Student: The target is a bacterial DUF4258 domain-containing protein: MPLREIQRLVNHGRYRYSQKVEDFIMDGYFDEDDLEHCILSAQRIYKRERDELGYAIHGMKYVILGRDTHGRPFYTVGKMLRSQHGRLYFFITAHQASRP

The starting binder is a nanobody, numbered sequentially along its chain: EVQLLESGGGEVQPGGSLRLSCAASGFTFKYYAMSWYRQAPGKQREWVSTIINRDLTFYAESVKGRFTISRDNAKNTLYLQMSSLRAEDTAVYYCAKAYSDDDYFSPGNLEGLYWGQGTLVTVKP

This is the structural model for those sequences.
Amino acid sequence: MPLREIQRLVNHGRYRYSQKVEDFIMDGYFDEDDLEHCILSAQRIYKRERDELGYAIHGMKYVILGRDTHGRPFYTVGKMLRSQHGRLYFFITAHQASRP
Amino acid sequence: EVQLLESGGGEVQPGGSLRLSCAASGFTFKYYAMSWYRQAPGKQREWVSTIINRDLTFYAESVKGRFTISRDNAKNTLYLQMSSLRAEDTAVYYCAKAYSDDDYFSPGNLEGLYWGQGTLVTVKP
């Protein structure tokens, strides 16, 4: 159920990402299409962790493993937030995964 | 070493405006969520506002529409633009940084934060 909501948010462009992720994108390690593909192609949440110190909806961070646009393993950590712009998915970190 | 230095406090009449600043050093400023908290005499310290990146902002209901948080990552500086000030806004205002750069904070949990020294805002009767 959280996965479907996360995928819906990402599919509709309702996401933001950390400055670290932005810096990775600006440096060319991956791009927004890779983030989107990872989320939209995922079949399950790999891991859920409690986000006791954040504004996360449901109080959870989600580890989602998928693939980038070139089919390579891709790792994301994010959470759903309620912001002044409504609900959004916030990518805390992302990178090519060496393994799941 | 983390350093957070607030400035811009002072006395103001009701309905007035002030802009608070917080100079930050000792960490990679742009990677951290930054917050303002305030403490009125005899009260618990309370959350005012948080900014996660340049424009993802959150506000306590009591200040929404009157206060604007912003940051300048090039200058390592956090700001709070306060307008339509009221007597109940009188407090020492604190700049706060989360211990972790992955946005670990909660309005009700003060233990996961670094604090500045504070700057006093007094709204005259």

Tutor: All structures and binding effects here come from a computer model, not from measurement.

Student: Binder T57 hydrogen-bonds to target Q84, and binder D102 forms a salt bridge with target K61. Is predicted binding better after T57S/D102W, or not?

Tutor: Not. It's worse, so the starting design remains the baseline. The model cannot place this variant reliably. Trading a charge pair for a bulky ring may be costly, but the swaps aren't tested separately.

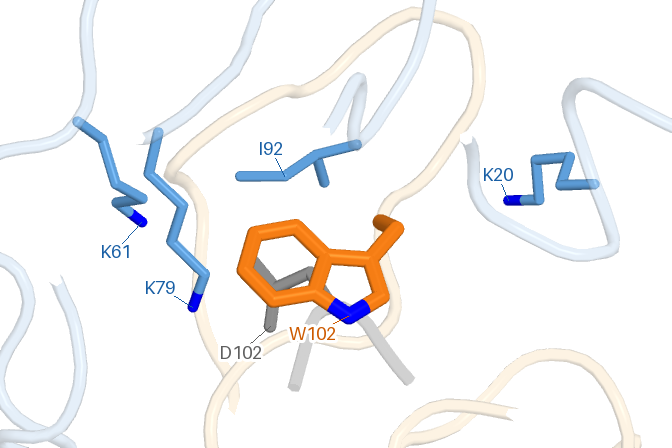
D102W near target K20, K61, K79 and I92, with the old side chain gray, the new one orange and target residues blue. Throughout, dashed lines are the polar contacts of just the one model drawn; some don't hold up in repeat predictions, and the text doesn't count them.

Student: Binder N53 hydrogen-bonds to target Y17's backbone, L56 rests against target F90, and D103 grazes target L53. How does N53F/L56Q/D103A compare with the baseline in predicted affinity?

Tutor: It falls far short, with no dependable binding geometry. Phenylalanine cannot make asparagine's side-chain hydrogen bond, and glutamine is less suited than leucine to covering an aromatic ring, so either could contribute.

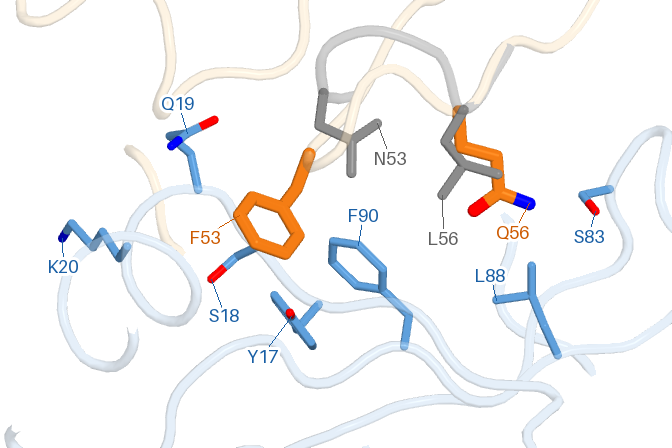
N53F/L56Q, laid onto the baseline pose, near target Y17, Q19, L88 and F90.

Student: Binder K30 touches target Q19 and pairs with target D23, while N109 skims target L53. Does K30V/N109K make this a better binder in the model?

Tutor: No, it's about the same, and the baseline stays. The binder shifts: V30 keeps the Q19 contact, K109 lies against target L53, and S106 gains a hydrogen bond to target D51. The lost salt bridge seems either dispensable or compensated.

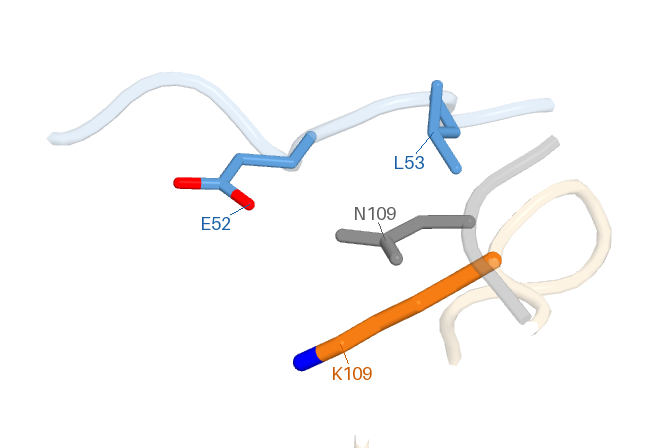
N109K near target E52 and L53, with the old binder laid onto the new pose.

Student: Binder D101 pairs with target K20. Y104 brushes target L53, which S106 presses against and hydrogen-bonds, backbone to backbone. Would the predictions prefer D101E/Y104I/S106G over the baseline?

Tutor: No; neither is predicted to bind better. E101 keeps the salt bridge and I104 reaches target K79 and F90, but G106 hardly meets L53, and binder D55 loses its bridge to target R16. Gains and losses may cancel.

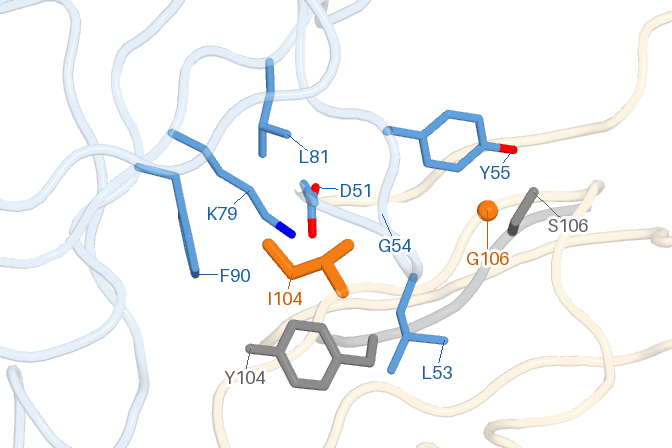
Y104I/S106G near target L53, Y55, K79 and F90.

Student: Besides that D55 bridge and Y104's light touch, the baseline has F105 against target Y55, its backbone bonded to target L53's. Would D55W/Y104W/F105Y hurt the modelled grip?

Tutor: Yes, it is predicted to weaken binding greatly, and no trustworthy pose emerges. Losing the charge opposite target R16 could matter, as could crowding from the larger rings.

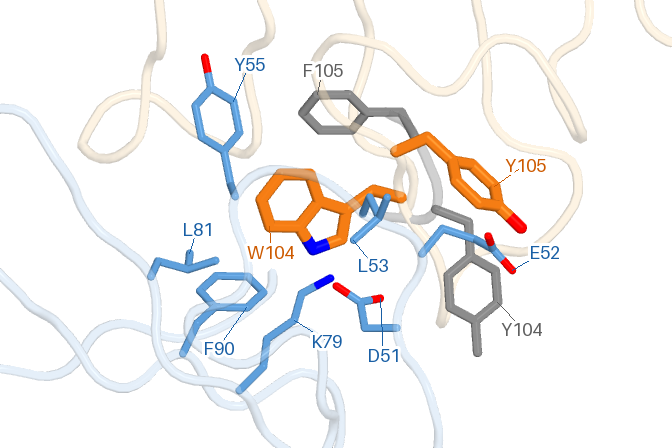
Y104W/F105Y near target L53, Y55, K79 and F90.

Student: Binder R54 has no consistent partner, D102 pairs with target K61, and P107 sits against target Y55. Is predicted binding better after R54K/D102L/P107M?

Tutor: Not better; essentially unchanged. L102 only grazes target K61 and I92, and M107 grazes target L53. In a shifted pose, binder N53 gains contact with target S18 and a hydrogen bond to target Q19's backbone, perhaps offsetting the losses.

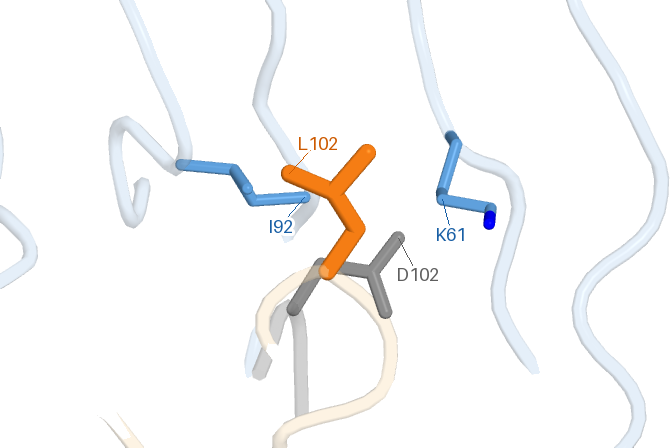
D102L near target K61 and I92.

Student: Binder F29 makes no lasting target contact, while N53 bonds to target Y17's backbone. How does F29L/N53L compare with the baseline?

Tutor: Its predicted affinity falls far below, and its placement is uncertain. Leucine is close to asparagine in size but lacks the amide, which points toward the missing hydrogen bond. F29L might also disturb the binder's own CDR1 loop.

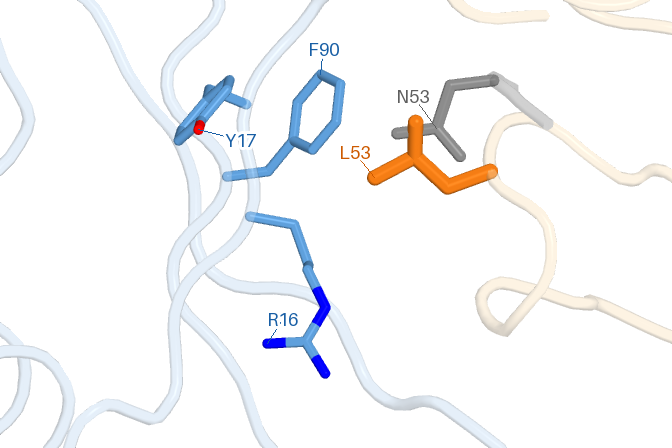
N53L near target R16, Y17 and F90.

Student: Binder Y31 lies against target Q19 and K20 and hydrogen-bonds to target D23, while D55 pairs with target R16. Does Y31F/D55F make a better binder?

Tutor: No, a much worse one by prediction, without a reliable pose. Both swaps remove a polar group facing a charged target residue, a plausible cost in either place.

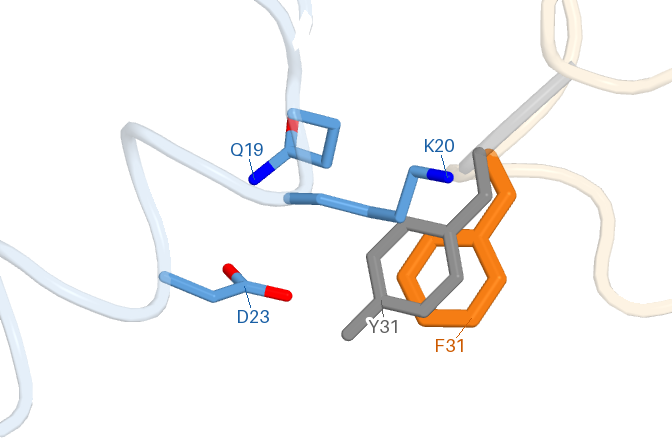
Y31F near target Q19, K20 and D23.

Student: Binder I52 contacts target F90, and Y31 meets the target helix carrying D23. Would Y31F/I52L be preferred over the baseline?

Tutor: No, the baseline is predicted to bind far better. This variant finds no convincing fit. The missing tyrosine hydroxyl is again a suspect, though leucine's different branching could also sit poorly against target F90.

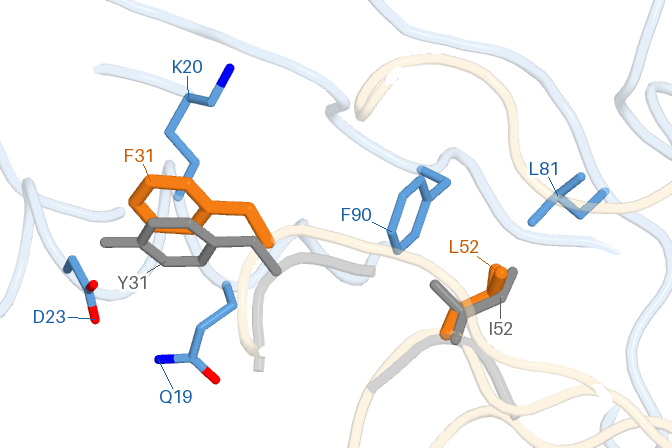
Y31F/I52L near target Q19, D23, L81 and F90.

Student: With binder I52 on target F90 and T57 bonded to target Q84, would I52V/T57I hurt the grip?

Tutor: Yes, predicted binding weakens sharply, leaving the geometry unresolved. Valine offers less surface for packing and isoleucine lacks threonine's hydroxyl, so both CDR2 contacts may suffer.

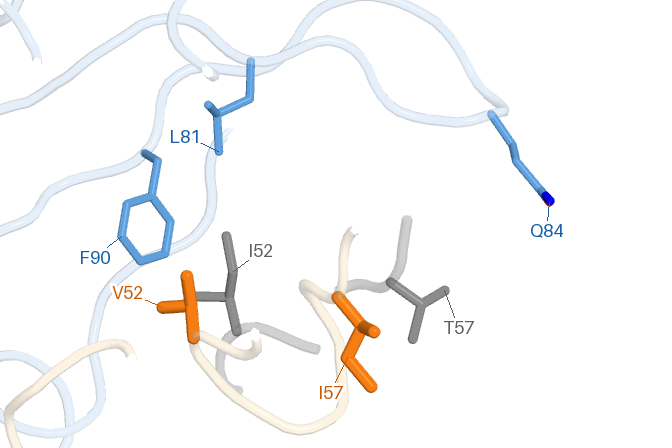
I52V/T57I near target L81, Q84 and F90.

Student: Binder K30 and Y31 both engage target Q19 and D23, and F58 covers target Y55, L81, R82 and S83. Is K30E/Y31R/F58D likely to hurt the interaction?

Tutor: Yes, the model expects it to hurt badly and offers no firm pose. E30 would bring negative charge toward target D23, and D58 replaces a broad ring with a small acid on a partly hydrophobic patch. Either could explain it, so this says little about R31 itself.

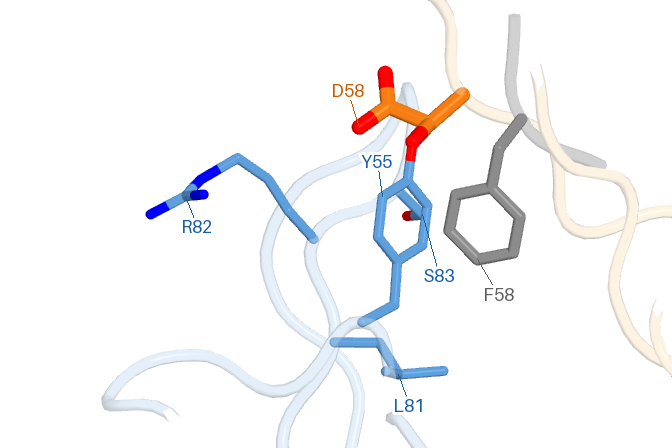
F58D near target Y55, L81, R82 and S83.

Student: Binder D101 pairs with target K20, D103 skims target L53, and S106 shares a backbone hydrogen bond with that leucine. Is predicted binding better after D101E/D103P/S106G, or not?

Tutor: Far better, and this variant becomes the baseline. P103 nestles against target K79 and F90, and its backbone hydrogen-bonds to K79. E101 keeps its bridge and now also lies along target K20, while G106 just brushes target Y55. Binder L56 gains contact with target R16, and D102 gains a bridge to K79, though it comes near the like-charged target D51.

The earlier D101E/Y104I/S106G brings no predicted gain, so proline is the likeliest contributor, perhaps by stiffening CDR3 and supplying nonpolar surface. It is never tested alone, however.

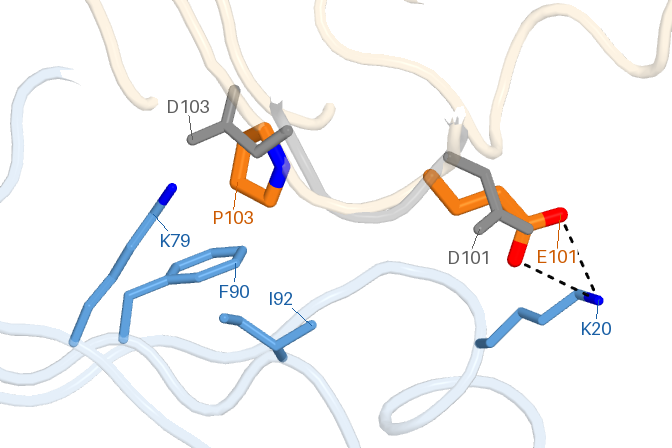
D101E/D103P near target K20, K79, F90 and I92.

Student: In this baseline, binder F58 covers target L81, R82 and S83, F105 rests on target Y55, and G106 brushes that tyrosine. How does F58W/F105Y/G106A compare?

Tutor: It falls short in predicted affinity. W58 contacts target Y55 and L81 and bonds to target R82's backbone, Y105 stays on Y55, and A106 makes a backbone bond with target L53. But binder D102 and P103 lose their polar links to target K79, and E101 its packing against target K20, which may outweigh the additions.

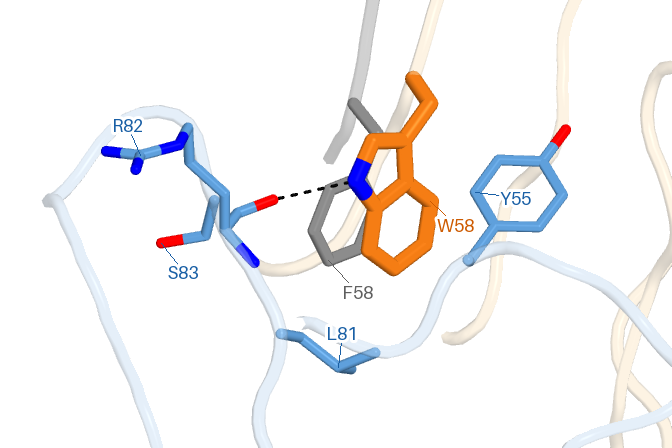
F58W near target Y55, L81, R82 and S83.

Student: Binder Y31 engages target Q19, K20 and D23, and N53 now bonds to the backbones of target Y17 and Q19. Does Y31N/N53Q make a better binder?

Tutor: No, a worse one in the model. N31 retains only target Q19, Q53 bonds only to target Y17, and binder E101 stops lying along target K20. Both newcomers are polar, so the trouble may be reach: too short at 31, too long at 53.

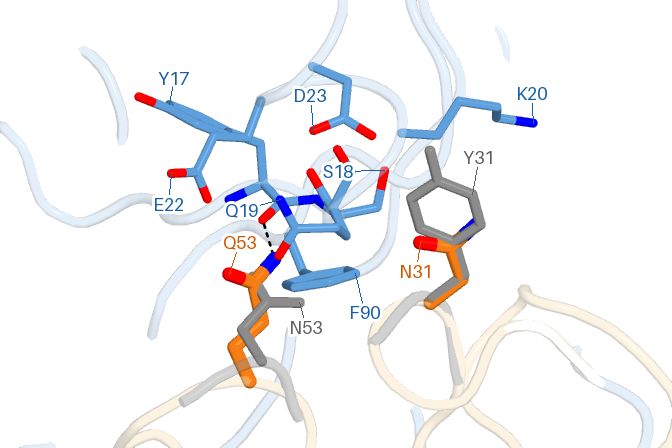
Y31N/N53Q near target Y17, Q19, K20 and D23.

Student: Binder P103 sits against target K79 and F90, and F105 against target Y55. Would P103D/F105G be preferred over the baseline?

Tutor: No, the baseline is expected to bind better. D103 pairs with target K61 and touches target L53, but approaches the acidic target D51. G105 makes only glancing contacts. Binder Y104 picks up target K79, while L56 loses target R16 and F58 loses target R82 and S83. Removing both rings probably costs more than the new contacts repay.

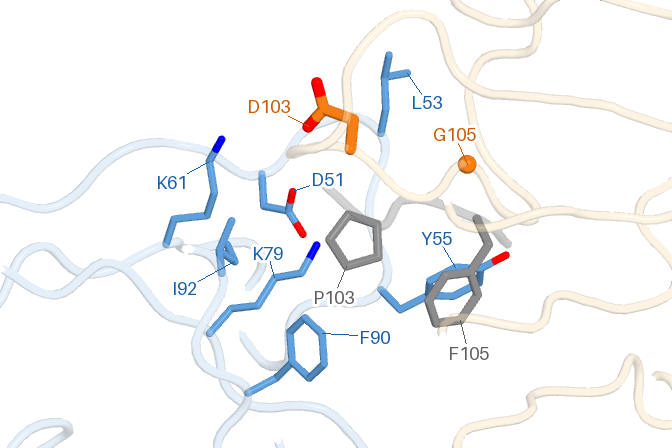
P103D/F105G near target D51, Y55, K61, K79 and F90.

Student: Binder E101 pairs with target K20, P103 holds target K79 and F90, and G112 has no regular partner. Would E101S/P103D/G112P hurt the grip?

Tutor: Yes, computed binding drops steeply. S101 and P112 make no stable contact, and D103 only grazes the target. The shifted pose gives binder W47 and T50 hydrogen bonds to target Y55, but L56 and F58 again lose contacts. Removing one proline and adding another may reshape CDR3.

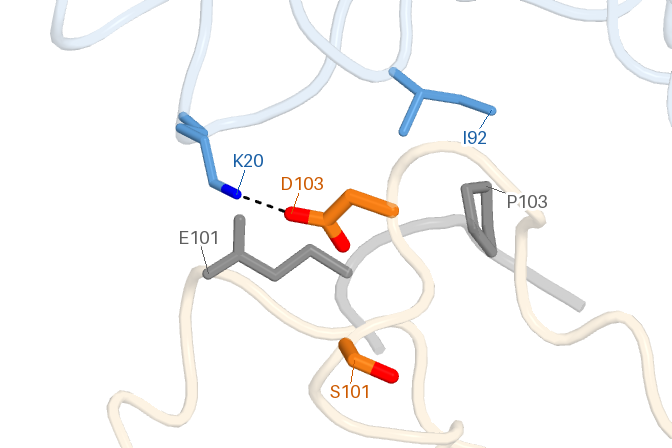
E101S/P103D near target K20 and I92, with the old binder laid onto the new pose.

Student: Binder Y31 meets target Q19, K20 and D23, P103 meets target K79 and F90, and P107 meets target Y55. Is Y31A/P103I/P107Y likely to hurt the interaction?

Tutor: Yes, severely by prediction, with no credible pose to inspect. Alanine has nothing to offer target D23, and replacing both prolines may loosen the loop.

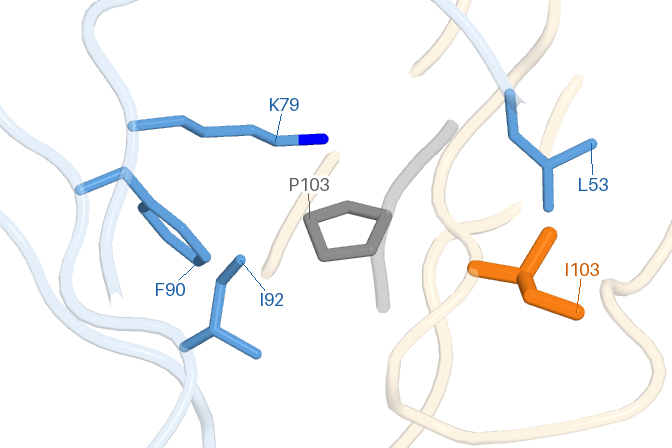
P103I near target L53, K79, F90 and I92.

Student: Binder R54 skims target Q19 and E22, E101 pairs with target K20, and P103 lies on target K79 and F90. Is predicted binding better after R54S/E101D/P103D?

Tutor: No, it's far worse, and the binder docks differently. S54 has no steady partner, D101 still bridges to K20, and D103 scarcely reaches target K20 and T93. Every variant that removes P103 fares worse, suggesting that it matters, although other swaps always come along.

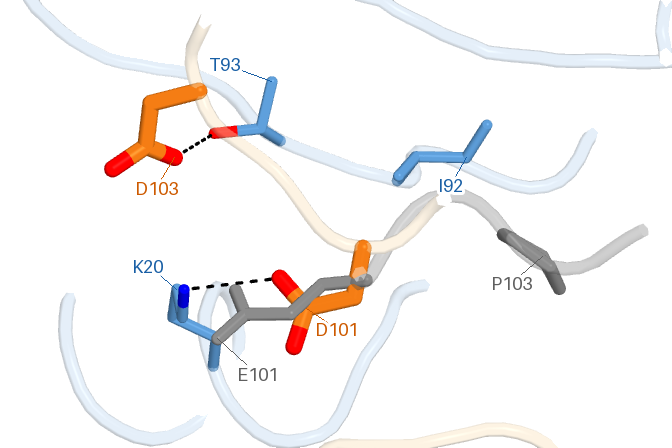
E101D/P103D near target K20, I92 and T93, with the old binder laid onto the new pose.

Student: Binder Y31 rests on target Q19 and K20 and bonds to target D23, while Y104 now lies against target L53. How does Y31R/Y104I compare with the baseline in predicted affinity?

Tutor: It outperforms the baseline and replaces it. R31 keeps the Q19 contact and forms a salt bridge with D23, and I104 stays against L53, although binder E101 loses its bridge to target K20. Turning a neutral hydrogen bond into a charge pair may explain the gain, but I104 could share the credit. The earlier K30E/Y31R/F58D result now looks more attributable to its other swaps.

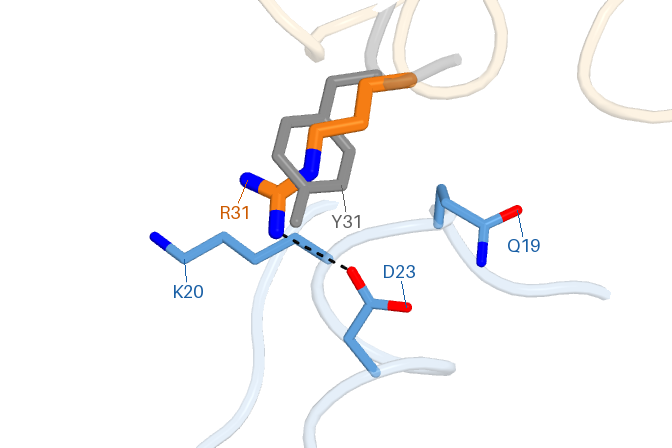
Y31R near target Q19, K20 and D23.

Student: Which design comes out best overall?

Tutor: That one, carrying Y31R/D101E/D103P/Y104I/S106G: EVQLLESGGGEVQPGGSLRLSCAASGFTFKRYAMSWYRQAPGKQREWVSTIINRDLTFYAESVKGRFTISRDNAKNTLYLQMSSLRAEDTAVYYCAKAYSEDPIFGPGNLEGLYWGQGTLVTVKP

It is predicted to bind far better than the start, with moderate confidence in the modelled interface.

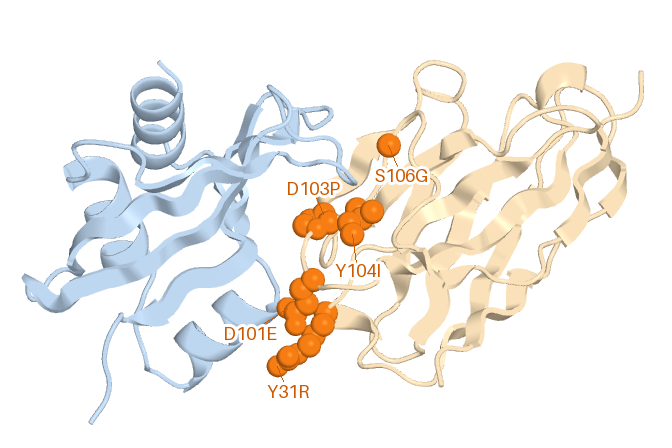
The final complex, with the target pale blue, the binder pale orange and side chains that differ from the start as orange spheres.

Student: What does this target want from a binder?

Tutor: The predictions favor a long hydrogen-bond donor at binder position 31, with arginine opposite target D23 in the best design. In CDR3 they favor proline at 103 against target K79 and F90, beside an acidic D102 that pairs with target K61 and K79. Nonpolar I104, F105 and P107 cover the target loop at L53 and Y55.

In CDR2 they favor keeping the original contacts. Hydrophobic I52, L56 and F58 cover the target strands around L81 and F90, N53's short amide meets target Y17's backbone, D55 pairs with target R16, and T57 bonds to target Q84. The salt bridges from binder positions 30 and 101 seem more expendable.

They disfavor variants that shorten position 31 or remove its polar tip, put hydrophobic groups at 53, 55 or 57, strip the rings from 58 or 105, or give up P103. Because the swaps always come in groups, each single-position preference remains an inference.